The starting design was a nanobody of 119 residues, modelled with all three of its binding loops (CDRs) against an amino acid-binding protein from an Acidobacteriota bacterium. It sat across a short target helix and reached the loops beside it. All structures and binding effects described here were computed, and none was measured.

Target sequence: MNEPARSCELVVLQNNYGICKFGPKEPVPTWVDDGDFWSVSRTREELSIICEERLIPSSANAEGGYSCLYVLGPLGLTMVGVWASLTTSLADAGISVFAISTFDTDYLLVREAELPDAIDALRESGHVVQF

Starting nanobody sequence: QVQLVESGGGLVQAGGTLKLSCAASGSLDGVLVLAWYRQAPGKQRELVASITRFDTINYADSVKGRFTISKDNAENTLYLRMNSLKPEDTAVYYCKAHLIVDGEVETYWGQGTQVTVSS

Co-folded model of the target and the binder:
């Protein structure tokens, strides 16, 4: 039985996700704000959007095929070790992750095909995963 | 509890075609990933193809363009159509399913079906 320094409860979101890229000065598309989660980041170099795959036009510069989990929160901005514990568990299992922090919590994207192994790795590290 | 039973293996000449089936004896409600694996003599079991609950498909590089994975939700059956078979495709082929059962991820394997490709 493994007991990580900090254990979390995570929920798998129902739908699949994609990551898409637009020019840095393009307006945020109106279609992105549907579903349980989306993330919009703009830098001088790009407009980057994570959202449900079904919303992404087929012509977009995007990569689909992700499952998303989030940590039941709130985690607080000063909580120590939560993100490191989650990402380390997945990395030790050889699973790539994209992680997004919000004010209250973290969202993790893993490849759909790797979701079962990701859940196993998180549970072996003492985390709870719900659907 | 789900049982997976593969069929459709056999002996085939190089360049030939086979279609493998994997029938589930129970409900596939809660399926996350369905996959075909194979194990050649003296080698590790390797992923051949997978299909997720969202129909995202992945193939091993060695079979891309030759093999096609598909599923029939009404029949609870997973398929692998194998074209342009080569002797190096000789292996025992296994069906694998990841399902959510009572909130837990459960993994089920079939017993395997032998595919032998002769020159």
């Amino acid at each position: 039985m493994n007991e990580p320094a900090r254990s979390c409860e995570l929920v798998v979101l129902q739908n699949n996700y994609g990551i898409c890229k637009f020019g840095p000065k393009e307006p945020v598309p109106t279609w992105v704000d549907d579903g349980d989660f989306w993330s919009v980041s703009r830098t001088r170099e790009e407009l980057s959007i994570i959202c449900e795959e079904r919303l992404i036009p087929s012509s977009a510069n995007a990569e689909g095929g992700y499952s998303c989990l989030y940590v039941l929160g709130p985690l607080g901005l000063t909580m120590v070790g939560v993100w490191a514990s989650l990402t380390t568990s997945l990395a030790d299992a050889g699973i790539s992750v994209f992680a997004i922090s919000t004010f209250d919590t973290d969202y993790l994207l893993v490849r759909e095909a790797e979701l079962p192994d990701a859940i196993d790795a998180l549970r072996e590290s003492g985390h709870v995963v719900q659907f | 509890q789900v049982q997976l039973v593969e069929s459709g293996g056999g002996l085939v000449q190089a360049g030939g075609t086979l279609k493998l089936s994997c029938a589930a004896s129970g409900s596939l409600d809660g399926v996350l990933v369905l996959a075909w694996y194979r194990q050649a003599p003296g080698k590790q079991r390797e992923l051949v193809a997978s299909i997720t609950r969202f129909d995202t498909i992945n193939y091993a590089d060695s079979v891309k363009g030759r093999f096609t994975i598909s599923k029939d939700n009404a029949e609870n059956t997973l398929y692998l159509r194998m074209n342009s078979l080569k002797p190096e495709d000789t292996a025992v082929y296994y069906c694998k399913a990841h399902l959510i059962v009572d909130g837990e991820v459960e993994t089920y394997w079939g017993q395997g079906t032998q595919v032998t490709v002769s020159s």

Residues are numbered sequentially along each chain, without an antibody numbering scheme. In CDR1, Leu32 lay against the target's Pro116 and Phe131, and Val33 against its Ala113 and Pro116. In CDR2, Thr52 and Thr56 hydrogen-bonded to the target's Glu112, while Phe54 rested on that glutamate and on Asn15 and Asn16. In CDR3, His98, Ile100 and Val105 together covered the target's Pro116, Ile119 and Phe131, and both the Gly103 backbone and the Glu104 side chain engaged its Arg123. Each candidate carried one mutation and was compared with the working design, the best found up to that point.

The first candidate had tyrosine in place of Val105 in CDR3, and the predicted effect was strongly negative. Valine had fitted against the target's Pro116 and Ile119, whereas the mutant could not be placed on the target with confidence. The ring may have been too large for this nonpolar spot.

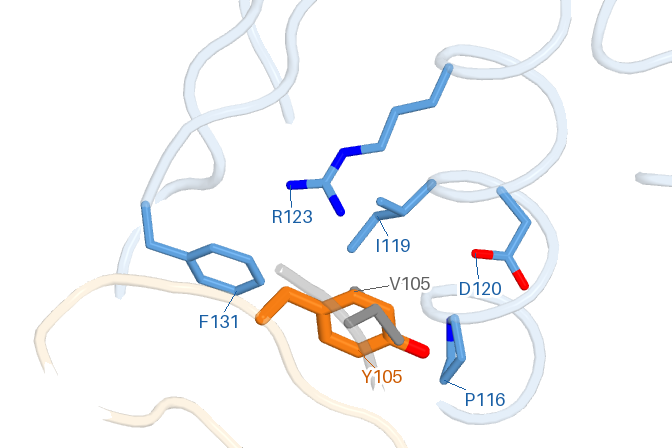
Tyrosine in place of Val105 near the target's Pro116, Ile119 and Arg123, with the old side chain gray, the new one orange and target residues blue. These views use one predicted model apiece and draw its polar contacts as dashes; the description keeps to bonds found in a majority of the models.

Glycine in place of Phe54 in CDR2 was heavily disfavored by the calculation. The phenyl ring had covered the target's Asn15, Asn16 and Glu112, and without it no reliable pose emerged. Glycine offers no side chain and loosens the backbone, either of which could have mattered.

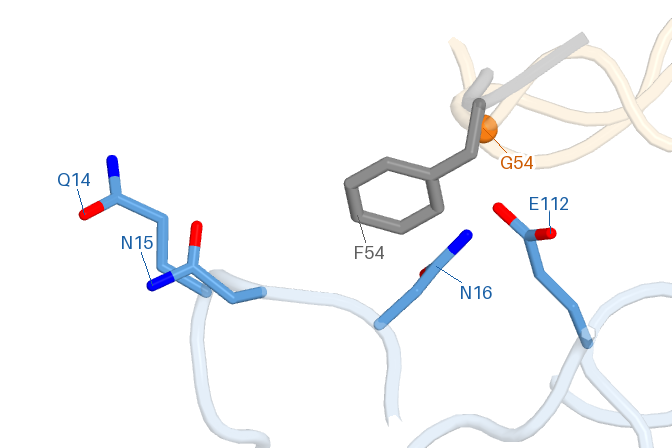
Glycine in place of Phe54, beside the target's Asn15, Asn16 and Glu112.

With proline in place of Phe54, the predicted effect was sharply negative, and the pose was again uncertain. Since both a flexible and a rigid replacement fared badly, the likelier common cause was loss of the broad aromatic face, which can lie against asparagine amides.

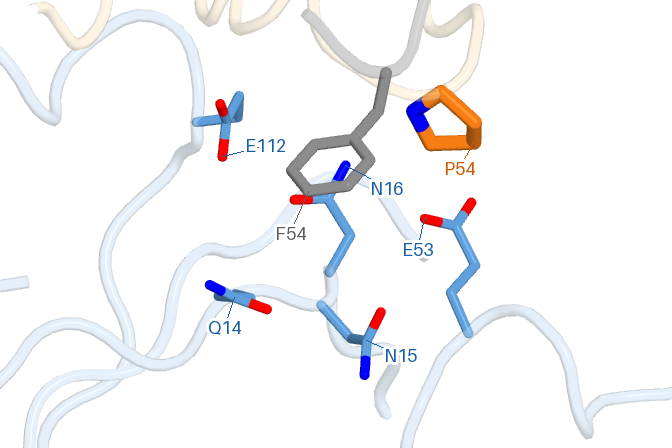
Proline in place of Phe54, with the target's Asn15, Asn16 and Glu112.

Serine in place of Arg53, also in CDR2, was strongly disfavored by the calculation. The arginine had only grazed the target's Val12, Leu13, Gln14 and Leu115, yet the mutant had no dependable pose. Such faint contacts did not explain so large a loss.

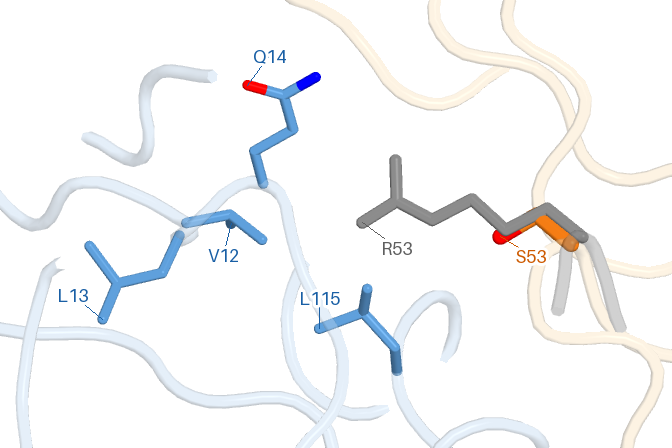
Serine in place of Arg53, laid onto the earlier design's pose near the target's Val12, Leu13, Gln14 and Leu115.

The next candidate carried tyrosine in place of Arg53, with a strongly negative predicted effect. Its placement was uncertain too, so bulk alone did not replace arginine. The positive charge may have suited this acidic target, or the side chain may have supported its own loop.

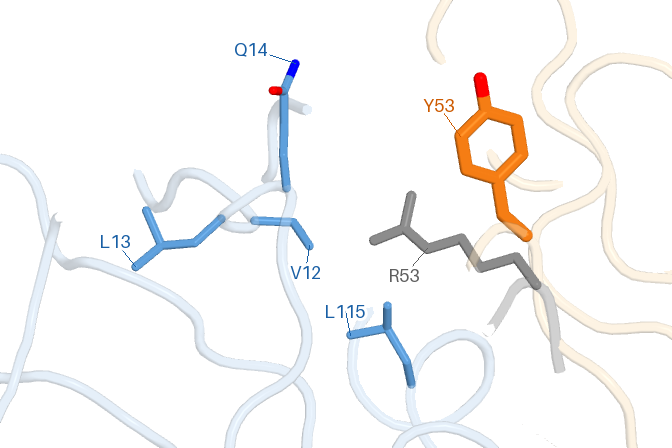
Tyrosine in place of Arg53, near the target's Val12, Leu13, Gln14 and Leu115.

For proline in place of Val33 in CDR1, the predicted effect was severely negative. Valine had nestled against Ala113 and Pro116 on the target helix, and the mutant settled into no trustworthy pose. Proline is also nonpolar, but it removes a backbone NH and restricts the chain, which may have distorted the loop.

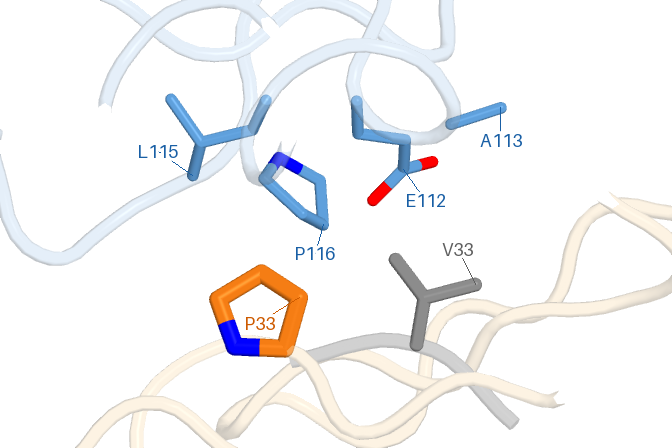
Proline in place of Val33, facing the target's Ala113 and Pro116.

Tyrosine in place of Phe54 left the prediction essentially unchanged. The ring kept its contacts with the target's Asn15, Asn16 and Glu112, and the residue gained a hydrogen bond to the Asn15 backbone. That bond may merely have repaid the cost of taking a polar group out of water. Phenylalanine was retained.

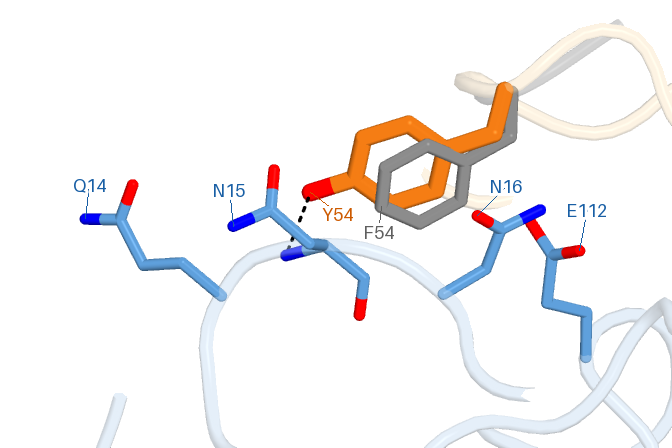
Tyrosine in place of Phe54, alongside the target's Asn15, Asn16 and Glu112.

Serine in place of His98 in CDR3 was favored by the calculation. Like histidine, serine touched the target's Pro116, and elsewhere the nanobody's Arg53 came to rest on the target's Phe131. The smaller residue may have relieved crowding and let the loops settle, although the contacts did not establish this. The candidate became the working design.

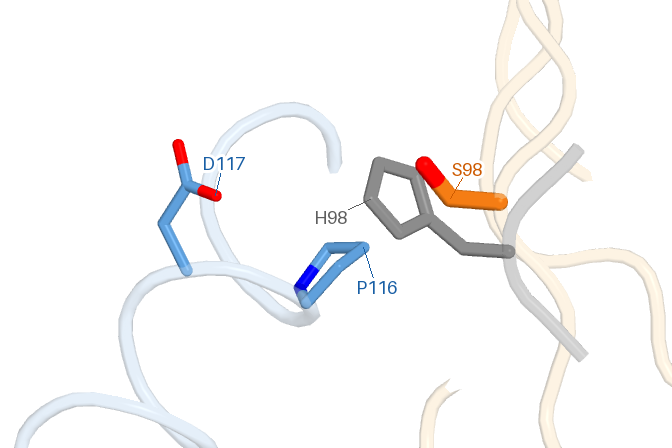
Serine in place of His98, near the target's Pro116 and Asp117.

On that background, serine in place of Ile100 in CDR3 had a negative predicted effect. Serine still reached the target's Phe131, but the contact between that ring and the nanobody's Arg53 disappeared. A small hydroxyl-bearing side chain probably covered the aromatic surface less well than isoleucine had.

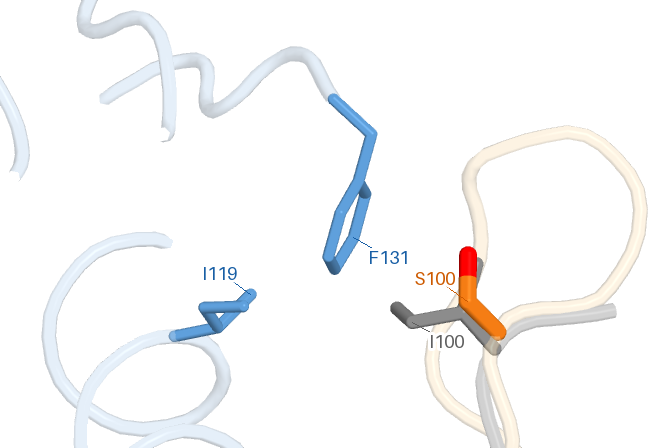
Serine in place of Ile100, beside the target's Ile119 and Phe131.

Arginine in place of Thr107 in CDR3 had a positive predicted effect. Threonine had made no lasting contact with the target. Arginine formed salt bridges with the target's Asp117 and Asp120 and a hydrogen bond to the Pro116 backbone. Residues three apart lie on roughly the same side of a helix, so one long, positively charged side chain could serve both aspartates. This mutation joined Ser98 in the working design.

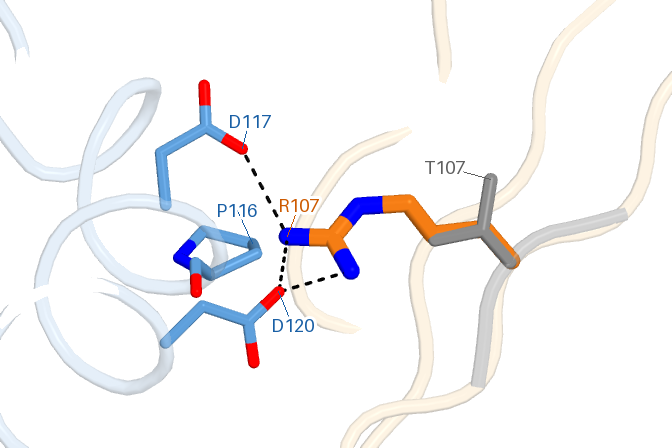
Arginine in place of Thr107, with the target's Pro116, Asp117 and Asp120.

The calculation was indifferent to tyrosine in place of Glu104 in CDR3. Glutamate's salt bridge with the target's Arg123 gave way to a glancing contact. The bridge apparently contributed little on balance, as often happens when water competes for both charges. Glu104 stayed.

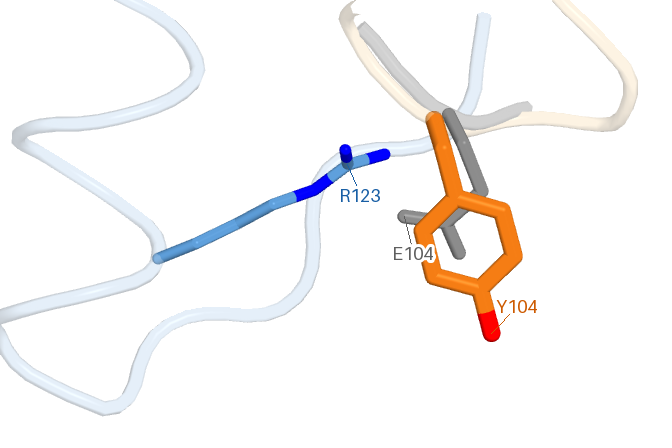
Tyrosine in place of Glu104, near the target's Arg123.

Leucine in place of Thr52 in CDR2 was strongly disfavored by the calculation. It lay against the target's Glu112 and Ala113 as threonine had, but could not hydrogen-bond to the glutamate. The nanobody's Thr56 lost its bond to Glu112 as well, while Val33 slipped off Ala113 and Phe54 off Glu112. New contacts, from the Arg53 backbone to Glu112 and from Phe54 to the target's Gln14, did not compensate. The larger side chain seemed to have disturbed the whole arrangement around the carboxylate.

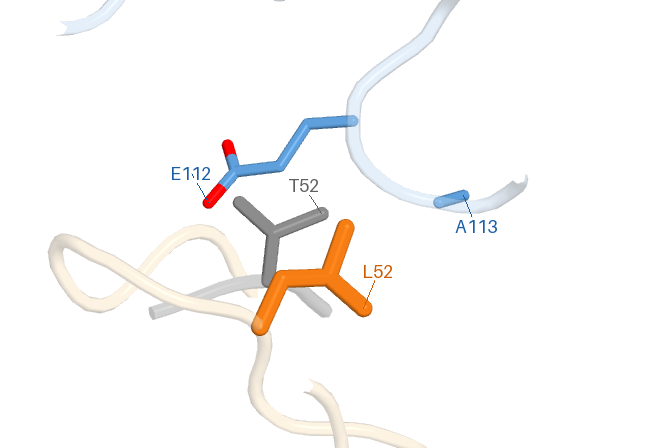
Leucine in place of Thr52, facing the target's Glu112 and Ala113.

When leucine stood in place of Arg107, the predicted effect was negative. The salt bridges to the target's Asp117 and Asp120 and the bond to its Pro116 backbone vanished, and leucine found no stable partner, though the nanobody's Val105 now touched Asp120. This supported the inference that arginine's charge and hydrogen bonding underlay its benefit.

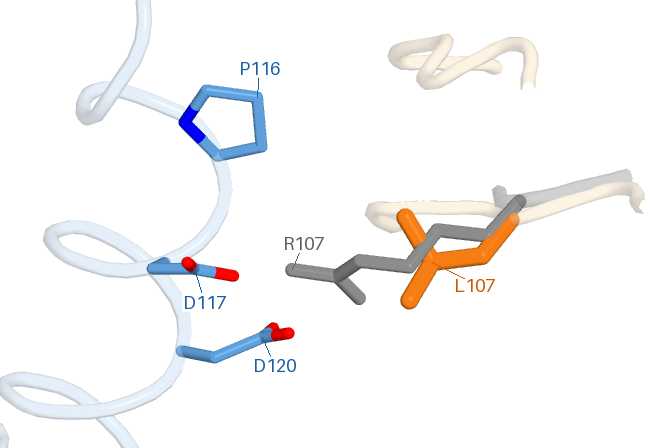
Leucine in place of Arg107, near the target's Pro116, Asp117 and Asp120.

Phenylalanine in place of Ile100 was neutral in the calculation. The ring kept the contact with the target's Phe131 and added Ile119, while the nanobody's Arg53 parted from Phe131. Taken with the serine candidate, this suggested that the position needed nonpolar bulk but tolerated different shapes. Isoleucine remained in the working design.

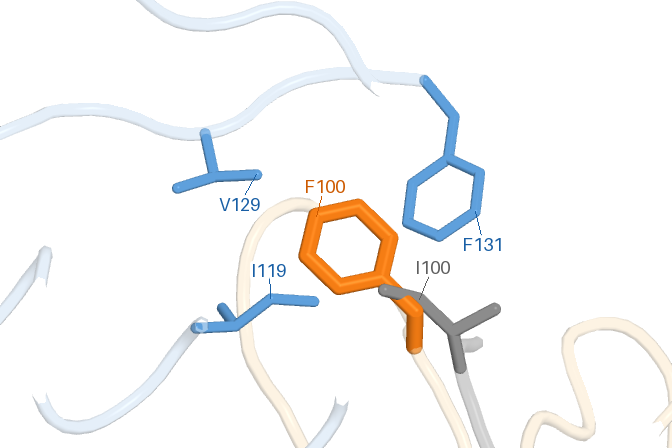
Phenylalanine in place of Ile100, among the target's Ile119, Val129 and Phe131.

Proline in place of Thr52 was disfavored by the calculation. It preserved the packing against the target's Glu112 and Ala113, but the hydrogen bonds from positions 52 and 56 to Glu112 were both lost. Leucine had cost the same pair, pointing to the threonine hydroxyl as the important feature. Proline's milder penalty may have reflected its compact shape, which spared the neighboring packing.

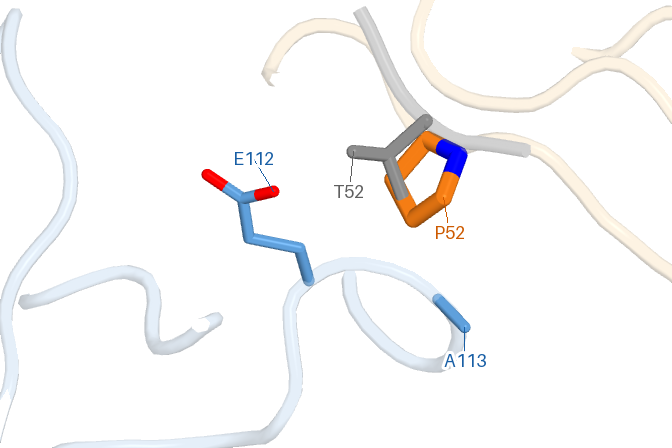
Proline in place of Thr52, beside the target's Glu112 and Ala113.

A candidate with tyrosine in place of Leu32 in CDR1 gave a negative predicted effect. Tyrosine kept the target's Pro116, reached Leu115 and hydrogen-bonded to Ser67, but gave up Phe131. The nanobody's Arg53 also left Phe131 and bonded to the target's Gln14 backbone. Two added hydrogen bonds apparently did not make up for the poorer coverage of that ring.

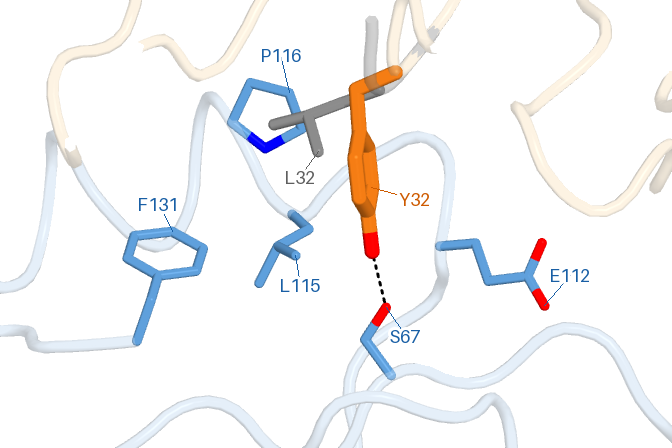
Tyrosine in place of Leu32, with the target's Ser67, Leu115, Pro116 and Phe131.

The predicted effect of aspartate in place of Phe54 was strongly negative. Aspartate hydrogen-bonded to the target's Asn16, but it lacked the ring's packing and brought a negative charge close to the target's Glu53 and Glu112. The nanobody's Thr56 lost its bond to Glu112, Leu32 shifted from Phe131 toward Glu112 and Leu115, and Arg53 also left Phe131. Repulsion probably compounded the loss of the aromatic face.

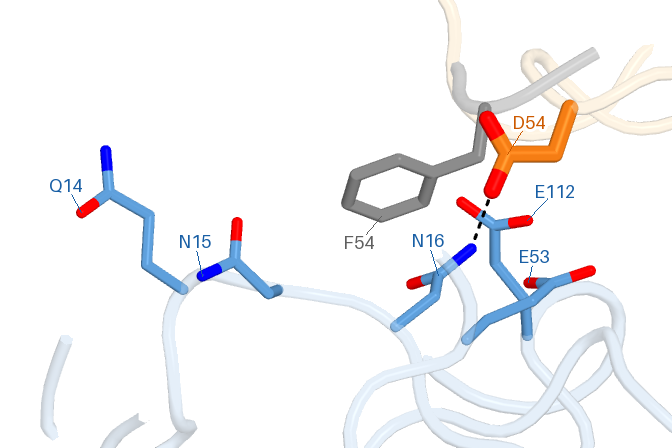
Aspartate in place of Phe54, near the target's Asn15, Asn16, Glu53 and Glu112.

Alanine in place of Val105 was heavily disfavored by the calculation. It still touched the target's Pro116 but fell short of Ile119, and a new contact from the nanobody's Ile100 to Ile119 did not offset the loss. With tyrosine apparently too large and alanine too small, this site seemed to demand a close fit.

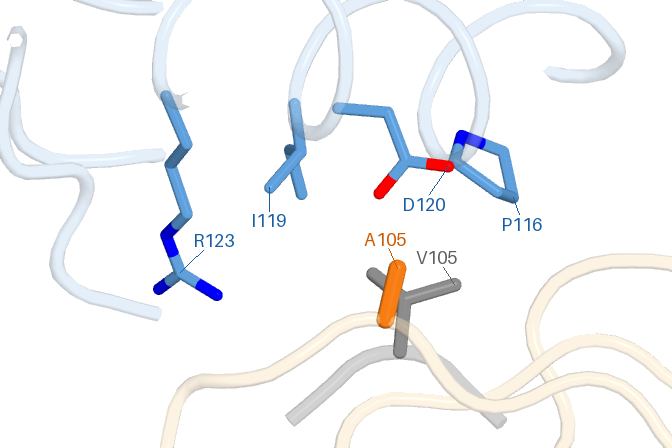
Alanine in place of Val105, facing the target's Pro116 and Ile119.

The best design overall carried two mutations, serine in place of His98 and arginine in place of Thr107. The calculation strongly favored it over the starting nanobody and placed it on the target with confidence. It kept the original interface and added Arg107 at the two aspartates, Arg53 against the target's Phe131, and Thr56 against its Gly65.

Final nanobody sequence: QVQLVESGGGLVQAGGTLKLSCAASGSLDGVLVLAWYRQAPGKQRELVASITRFDTINYADSVKGRFTISKDNAENTLYLRMNSLKPEDTAVYYCKASLIVDGEVERYWGQGTQVTVSS

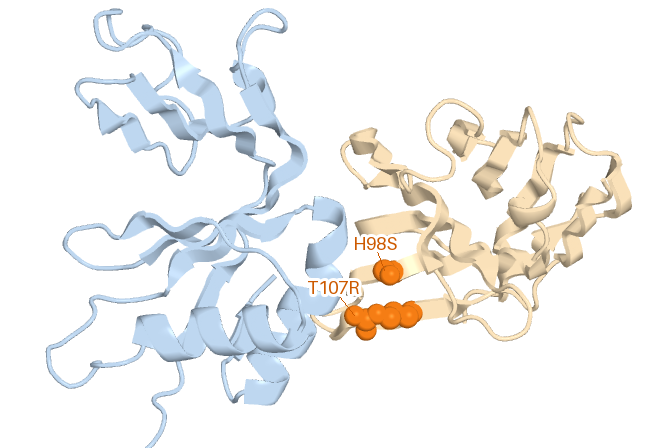
The whole final complex, with the target pale blue, the nanobody pale orange and the side chains that differ from the start as orange spheres.

For this target, the predictions favored well-fitted nonpolar cover over its Ala113, Pro116, Ile119 and Phe131, supplied by the nanobody's Leu32, Val33, Val105 and either isoleucine or phenylalanine at 100, with a small serine at 98. Around the target's Glu112, they favored hydrogen bonds from Thr52 and Thr56 and an aromatic ring at 54 that also lay on Asn15 and Asn16. They favored arginine at 107 to meet the target's Asp117 and Asp120, and arginine at 53 for less clear reasons, while the salt bridge from Glu104 appeared dispensable. The changes they disfavored were proline at 33, 52 or 54, a much larger or smaller residue at 105, tyrosine at 32, serine at 100, loss of the hydroxyl at 52 or the ring at 54, and negative charge beside the target's Glu53 and Glu112.